# An antibody Fv against an NfeD-like domain

The starting design is an antibody Fv modelled against an NfeD-like C-terminal domain-containing protein from Pseudonocardiaceae. None of these binders has been made or assayed, so every structure and binding effect is a computed prediction.

Target: MRAVDRSGAPDDPADPPVREPGRPRRTGAAEQATVHTMHADGSVTLLSDGGVLFDAGAAAVAEGGWRALRPGQRVTVLRRGRVVVAVVHPV

Starting design: VH: QVQLVQSGGGLVQPGGSLRVSCAASGFTFSDYSMDWVRQAPGKGFEWVGRSKDKADNFTTEYAASVRGRFTISRHTSEDLLYLELNTVKTEDTAVYFCARQIPEDEEWNYPRNILDIWGQGTMVTVSS VL: DIQMTQSPSSVSASVGDRVIITCRASQGVFPTLAWYQQKPGRAPRLLIYDASTLQSGVPSRFSGRGSGTEFTLTINSLQPEDFATYYCQQGLYGPPTFGGGTKVEIK

H: and L: mark the binder's heavy and light chains, and residues without a prefix belong to the target. Numbering runs sequentially along each chain, not by an antibody scheme.

CDR-H3 lies along the target strand from Val77 to Arg80. H:Asn109 hydrogen-bonds to that strand's backbone, H:Glu107 forms a salt bridge with Arg80, and H:Trp108 and H:Tyr110 rest against its side chains. In the light chain, L:Phe30 and L:Gly68 meet Glu63, while L:Gln27, L:Leu92 and L:Tyr93 cover the target's C-terminal end.

Each trial mutates the template, meaning the best design so far, and is compared with it.

## CDR-H2

Problem 1. Say whether H:D53Q/H:T59E raises predicted binding.

Solution. It doesn't; predicted binding is flat, and the template stays. Neither CDR-H2 position touches the target consistently before or after, so the rearranged charges have no evident partner. The binder moves, and L:Leu92 loses contact with Val88 at no apparent net cost.

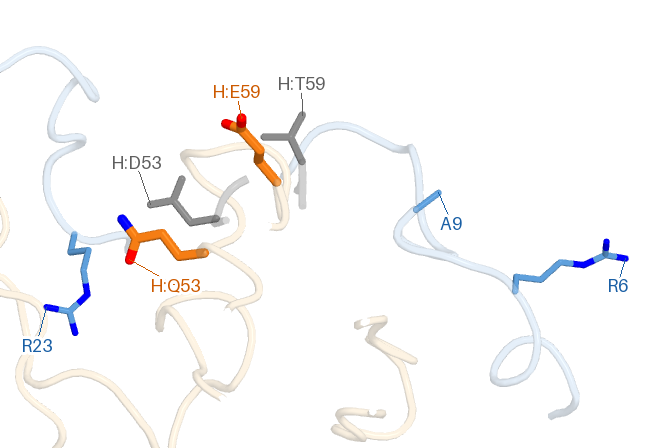
H:D53Q/H:T59E is shown with target Arg6, Ala9 and Arg23, with old side chains gray, new ones orange and target residues blue. These views use one predicted model apiece and draw its polar contacts as dashes; the discussion ignores those that don't recur across predictions.

Problem 2. Would you expect H:T59D to loosen this binder's hold on the target?

Solution. No, the modelled hold is about the same, and the mutation is not kept. Although the binder repositions, aspartate finds no lasting partner, just as threonine and glutamate found none.

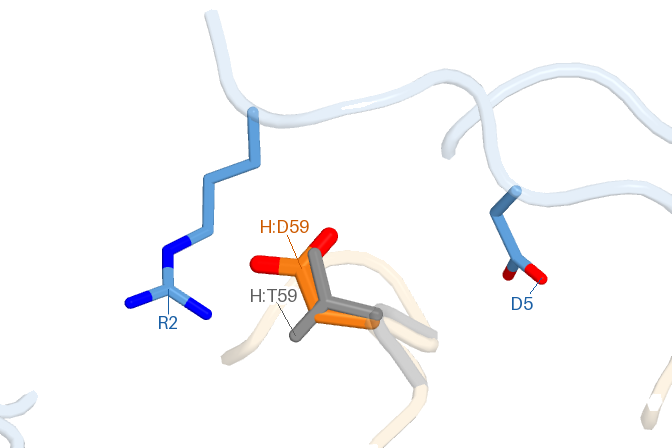
H:T59D is shown with target Arg2 and Asp5, with the old binder laid onto the new pose.

## CDR-L1 beside Glu63

Problem 3. Evaluate L:F30S: better binder, worse binder, or equivalent?

Solution. Worse binder, by prediction, so the template stays. The phenylalanine ring of this CDR-L1 residue lies against Glu63, and small, polar serine offers far less surface. The variant cannot be placed reliably on the target, so its contacts are unknown, but the ring plausibly helps seat the light chain.

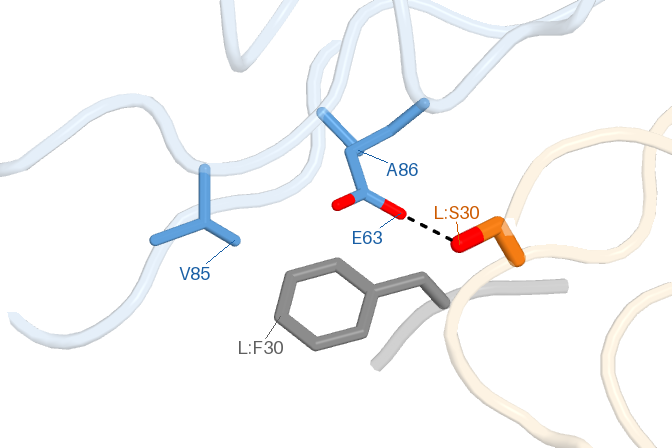
L:F30S is shown with target Glu63, Val85 and Ala86.

Problem 4. Is the H:P111A/L:F30L variant a poorer binder of the target than the template?

Solution. Yes, it is predicted to be far poorer and is dropped. In the template, H:Pro111 of CDR-H3 only grazes Thr27, while L:Phe30 leans on Glu63. The variant again has no trustworthy placement. Leucine may be a poor substitute for the flat ring, or losing proline may relax CDR-H3; this trial cannot separate the two.

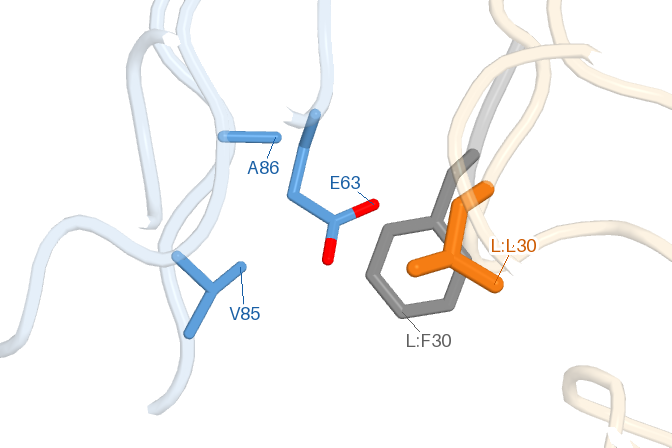
The L:F30L mutation is shown with target Glu63, Val85 and Ala86.

## CDR-H3 and the surrounding loops

Problem 5. Suppose you are considering H:D56N/H:W108L/H:Y110F. Is it worth it?

Solution. Probably, yes. A gain in binding is predicted, and this variant becomes the template. H:Trp108 spans Arg79, Arg80 and Val85, whereas the smaller leucine touches only Arg80. H:Phe110 keeps the tyrosine's contact with Leu78, a nonpolar partner with no need for a hydroxyl. Position 56 in CDR-H2 stays off the interface.

The binder also resettles, and L:Gly28 gains a backbone hydrogen bond with Gly64. Less bulk in CDR-H3 may allow this fit, but no single mutation can be credited.

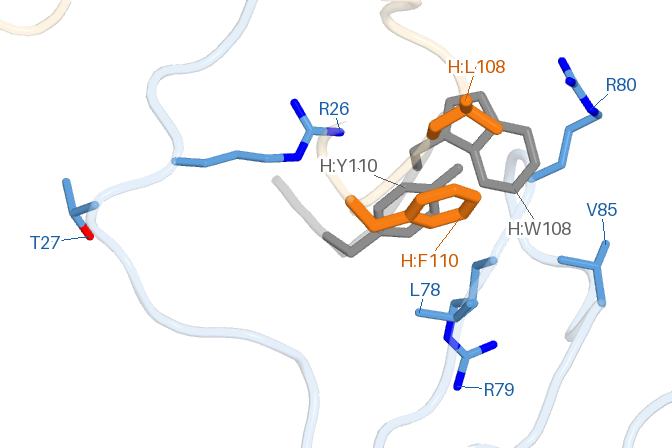
H:W108L/H:Y110F is shown with target Arg26, Thr27, Leu78, Arg79, Arg80 and Val85.

Problem 6. What is H:E107D likely to do to binding?

Solution. Likely nothing, and the glutamate stays. The shorter aspartate gives up the salt bridge with Arg80 but still lies against that residue. It keeps the backbone-to-backbone bond with Gly81 and adds a hydrogen bond to the same backbone, which may offset the loss.

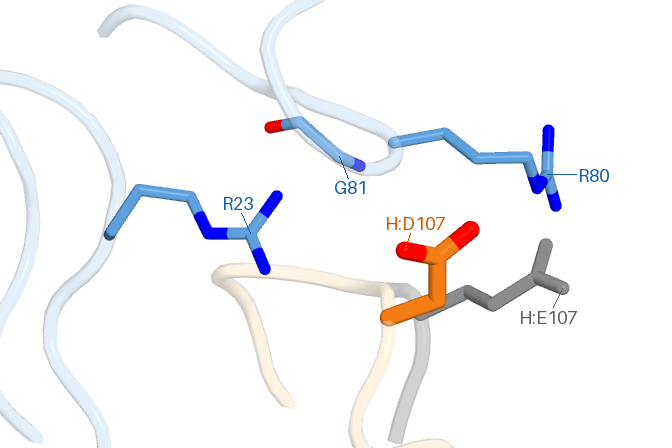
H:E107D is shown with target Arg23, Arg80 and Gly81, with the old binder laid onto the new pose.

Problem 7. Say whether H:N109D raises predicted binding.

Solution. It doesn't; it lowers it, and the mutation is rejected. In this template, H:Asn109 hydrogen-bonds to Glu31 and to the backbone of Val77 and Arg79, and it nestles against Leu78 and Arg79. Aspartate retains only the Arg79 contacts. It has a similar shape but lacks the amide's hydrogen-bond donor, and its charge would be unwelcome near Glu31. That probably explains the decline.

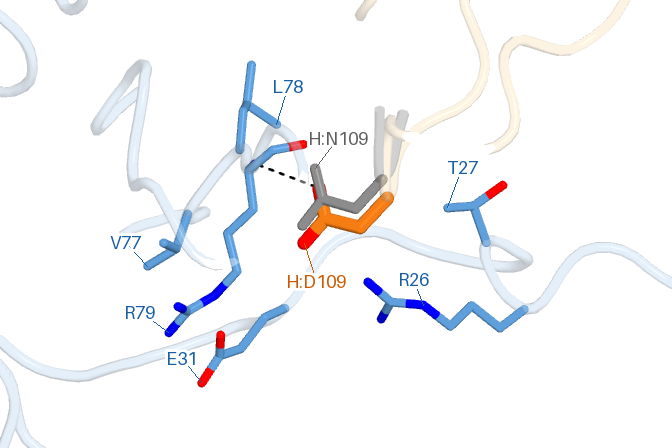
H:N109D is shown with target Arg26, Thr27, Glu31, Val77, Leu78 and Arg79.

Problem 8. Would you expect H:E106P to loosen this binder's hold on the target?

Solution. No, the computed hold is essentially unchanged, and the template stays. H:Glu106 only brushes Arg23, Pro24 and Arg26, and proline makes no persistent contact. Despite the nearby arginines, the acid seems to contribute little.

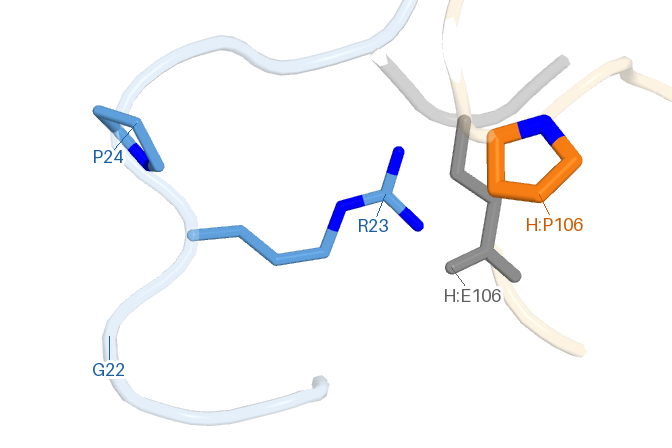
H:E106P is shown with target Gly22, Arg23 and Pro24.

Problem 9. Evaluate H:E106P/L:G94N: better binder, worse binder, or equivalent?

Solution. Better binder, in the prediction, and both mutations enter the template. H:Pro106 trades the glutamate's faint contacts for a light touch on Arg25. Position 94 in CDR-L3 does not engage the target as either glycine or asparagine. Since the proline alone was neutral, the gain points to L:G94N, by itself or together with the proline. The binder shifts, but the contacts do not explain the improvement.

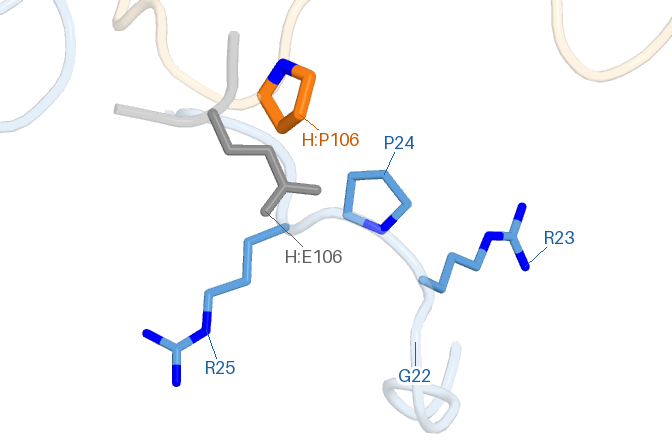
The H:E106P mutation is shown with target Gly22, Arg23, Pro24 and Arg25.

Problem 10. Is the H:F58G variant a poorer binder of the target than the template?

Solution. No, it is predicted to be equivalent, and it is not adopted. Neither residue at this CDR-H2 position has a stable target contact, which is probably why a whole ring can go without penalty.

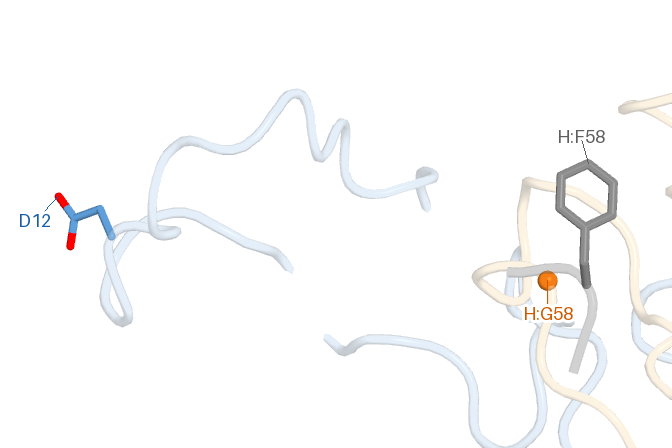
H:F58G is shown with target Asp12.

Problem 11. Suppose you are considering H:P106F/H:L108N/L:G28A. Is it worth it?

Solution. Probably not; binding is predicted to fall sharply, so the template stays. H:Phe106 reaches Arg23, and H:Asn108 still touches Arg80, though with a polar side chain. L:Ala28 sits against Gly64 without the backbone hydrogen bond that glycine made.

As the binder moves, H:Pro111 picks up Ala30, but the template's salt bridge from H:Asp105 to Arg80 disappears. So do the contacts of L:Gln27 with His89 and L:Leu92 with Val88. Losses across both chains seem to outweigh the new packing, though the blame cannot be assigned to one mutation.

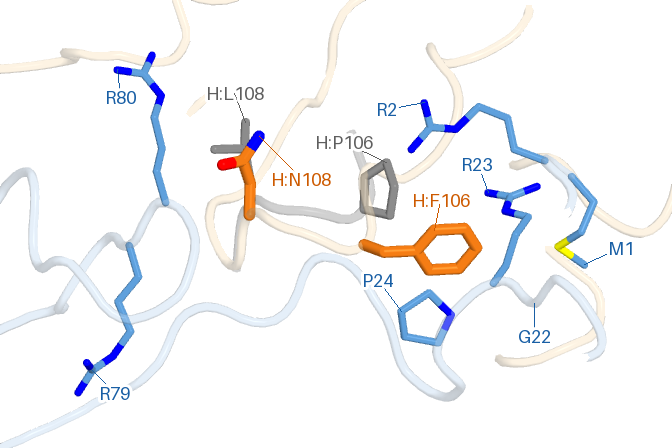
H:P106F/H:L108N is shown with target residues including Arg23, Pro24, Arg79 and Arg80.

Problem 12. What is H:T59F/H:E107P likely to do to binding?

Solution. Likely diminish it greatly, and neither mutation is kept. Position 59 remains out of contact. In this template H:Glu107 bonds to Gly81 through its backbone, and proline preserves that bond while resting against Arg80. The contacts therefore do not explain the drop. Proline may strain the loop or remove a useful charge near Arg80, but the phenylalanine could also be responsible.

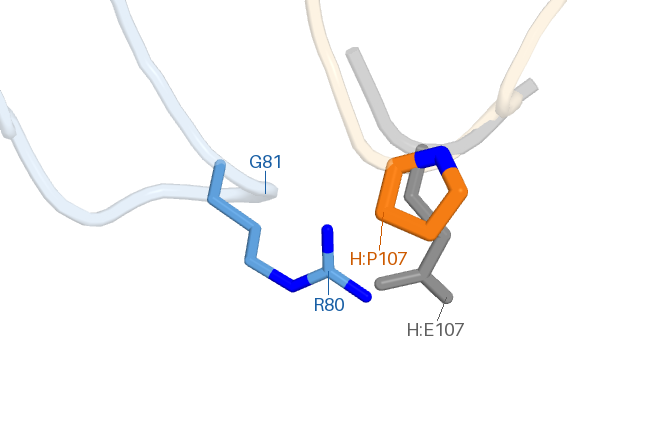
The H:E107P mutation is shown with target Arg80 and Gly81, with the old binder laid onto the new pose.

## CDR-L1 and the acids of CDR-H3

Problem 13. Say whether L:P31V raises predicted binding.

Solution. It does, and the variant becomes the template. L:Pro31 skims Leu78, and valine has no regular target contact. The difference appears next door, where L:Phe30 now also settles against Leu78, Val85 and Ala86. Removing proline's backbone constraint may let CDR-L1 bring its ring onto this hydrophobic patch.

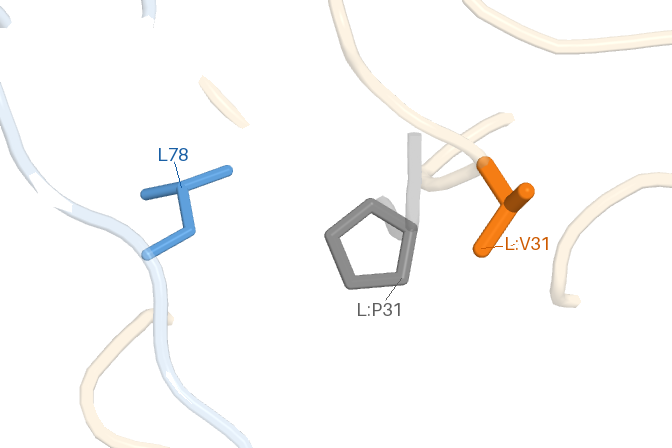
L:P31V is shown with target Leu78.

Problem 14. Would you expect H:E107D to loosen the present template's hold on the target?

Solution. No, the predicted hold is again about the same, and glutamate is retained. H:Glu107 forms its salt bridge with Arg80 in this template. As in trial 6, aspartate exchanges that for simple packing and an extra hydrogen bond to the Gly81 backbone, apparently an even trade.

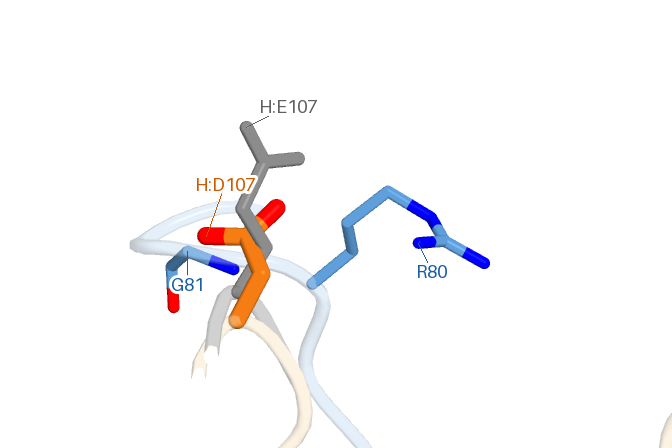
H:E107D is shown with target Arg80 and Gly81.

Problem 15. Evaluate H:D105K/L:V29A: better binder, worse binder, or equivalent?

Solution. Worse binder, as modelled, so the template stays. H:Asp105 forms a salt bridge with Arg80, and lysine instead puts a positive charge close to that arginine. Position 29 in CDR-L1 makes only glancing contact with Glu63 either way. Repulsion is the likelier cause, although the smaller alanine might also unsettle its loop.

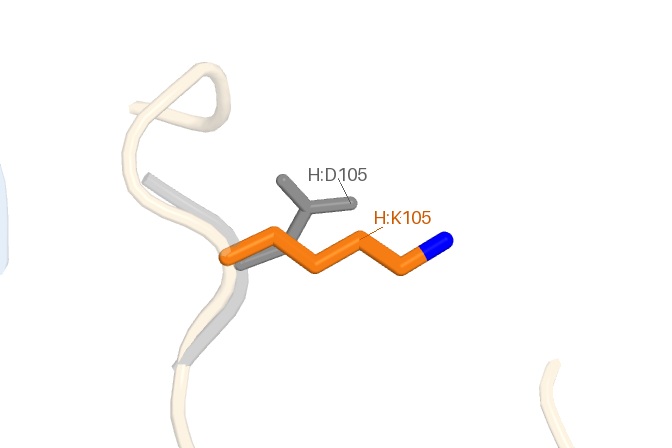
H:D105K/L:V29A is shown with the old binder laid onto the new pose, and no target residue is near enough to be drawn.

## The interface as a whole

The best design comes from trial 13 and carries H:D56N/H:E106P/H:W108L/H:Y110F/L:P31V/L:G94N. It is predicted to bind far better than the starting design, and its interface is modelled with confidence.

Final design: VH: QVQLVQSGGGLVQPGGSLRVSCAASGFTFSDYSMDWVRQAPGKGFEWVGRSKDKANNFTTEYAASVRGRFTISRHTSEDLLYLELNTVKTEDTAVYFCARQIPEDPELNFPRNILDIWGQGTMVTVSS VL: DIQMTQSPSSVSASVGDRVIITCRASQGVFVTLAWYQQKPGRAPRLLIYDASTLQSGVPSRFSGRGSGTEFTLTINSLQPEDFATYYCQQGLYNPPTFGGGTKVEIK

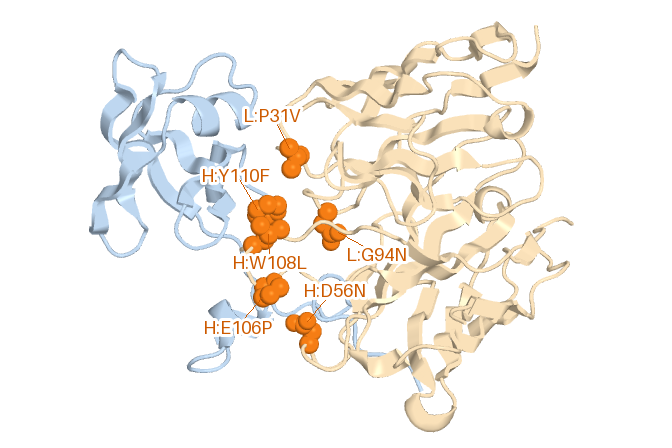
The whole final complex is shown with the target pale blue, the binder pale orange and side chains that differ from the start as orange spheres.

Along the strand from Val77 to Arg80, the predictions favor an amide at H:109 that can bond to the backbone and to Glu31. They favor acids around Arg80: aspartate at H:105, and either glutamate or aspartate at H:107. Leucine at H:108 and phenylalanine at H:110 suit the packing against Arg80 and Leu78, although they were introduced together.

On the light chain, the predictions favor an aromatic ring at L:30 over Glu63, Leu78, Val85 and Ala86, with valine rather than proline beside it. Asparagine at L:94 appears to help indirectly. The best design also keeps L:Gly28 bonded to Gly64, L:Ser67 and L:Gly68 bonded to Glu63, and L:Gln27, L:Leu92 and L:Tyr93 against the stretch from Val88 to Val91. The CDR-H2 positions tried offer no direct grip.

The predictions argue against serine at L:30 and an acid at H:109. Less certainly, because these came with other mutations, they disfavor leucine at L:30, proline at H:107, a positive charge at H:105, and combinations that cost L:Gly28 its backbone bond.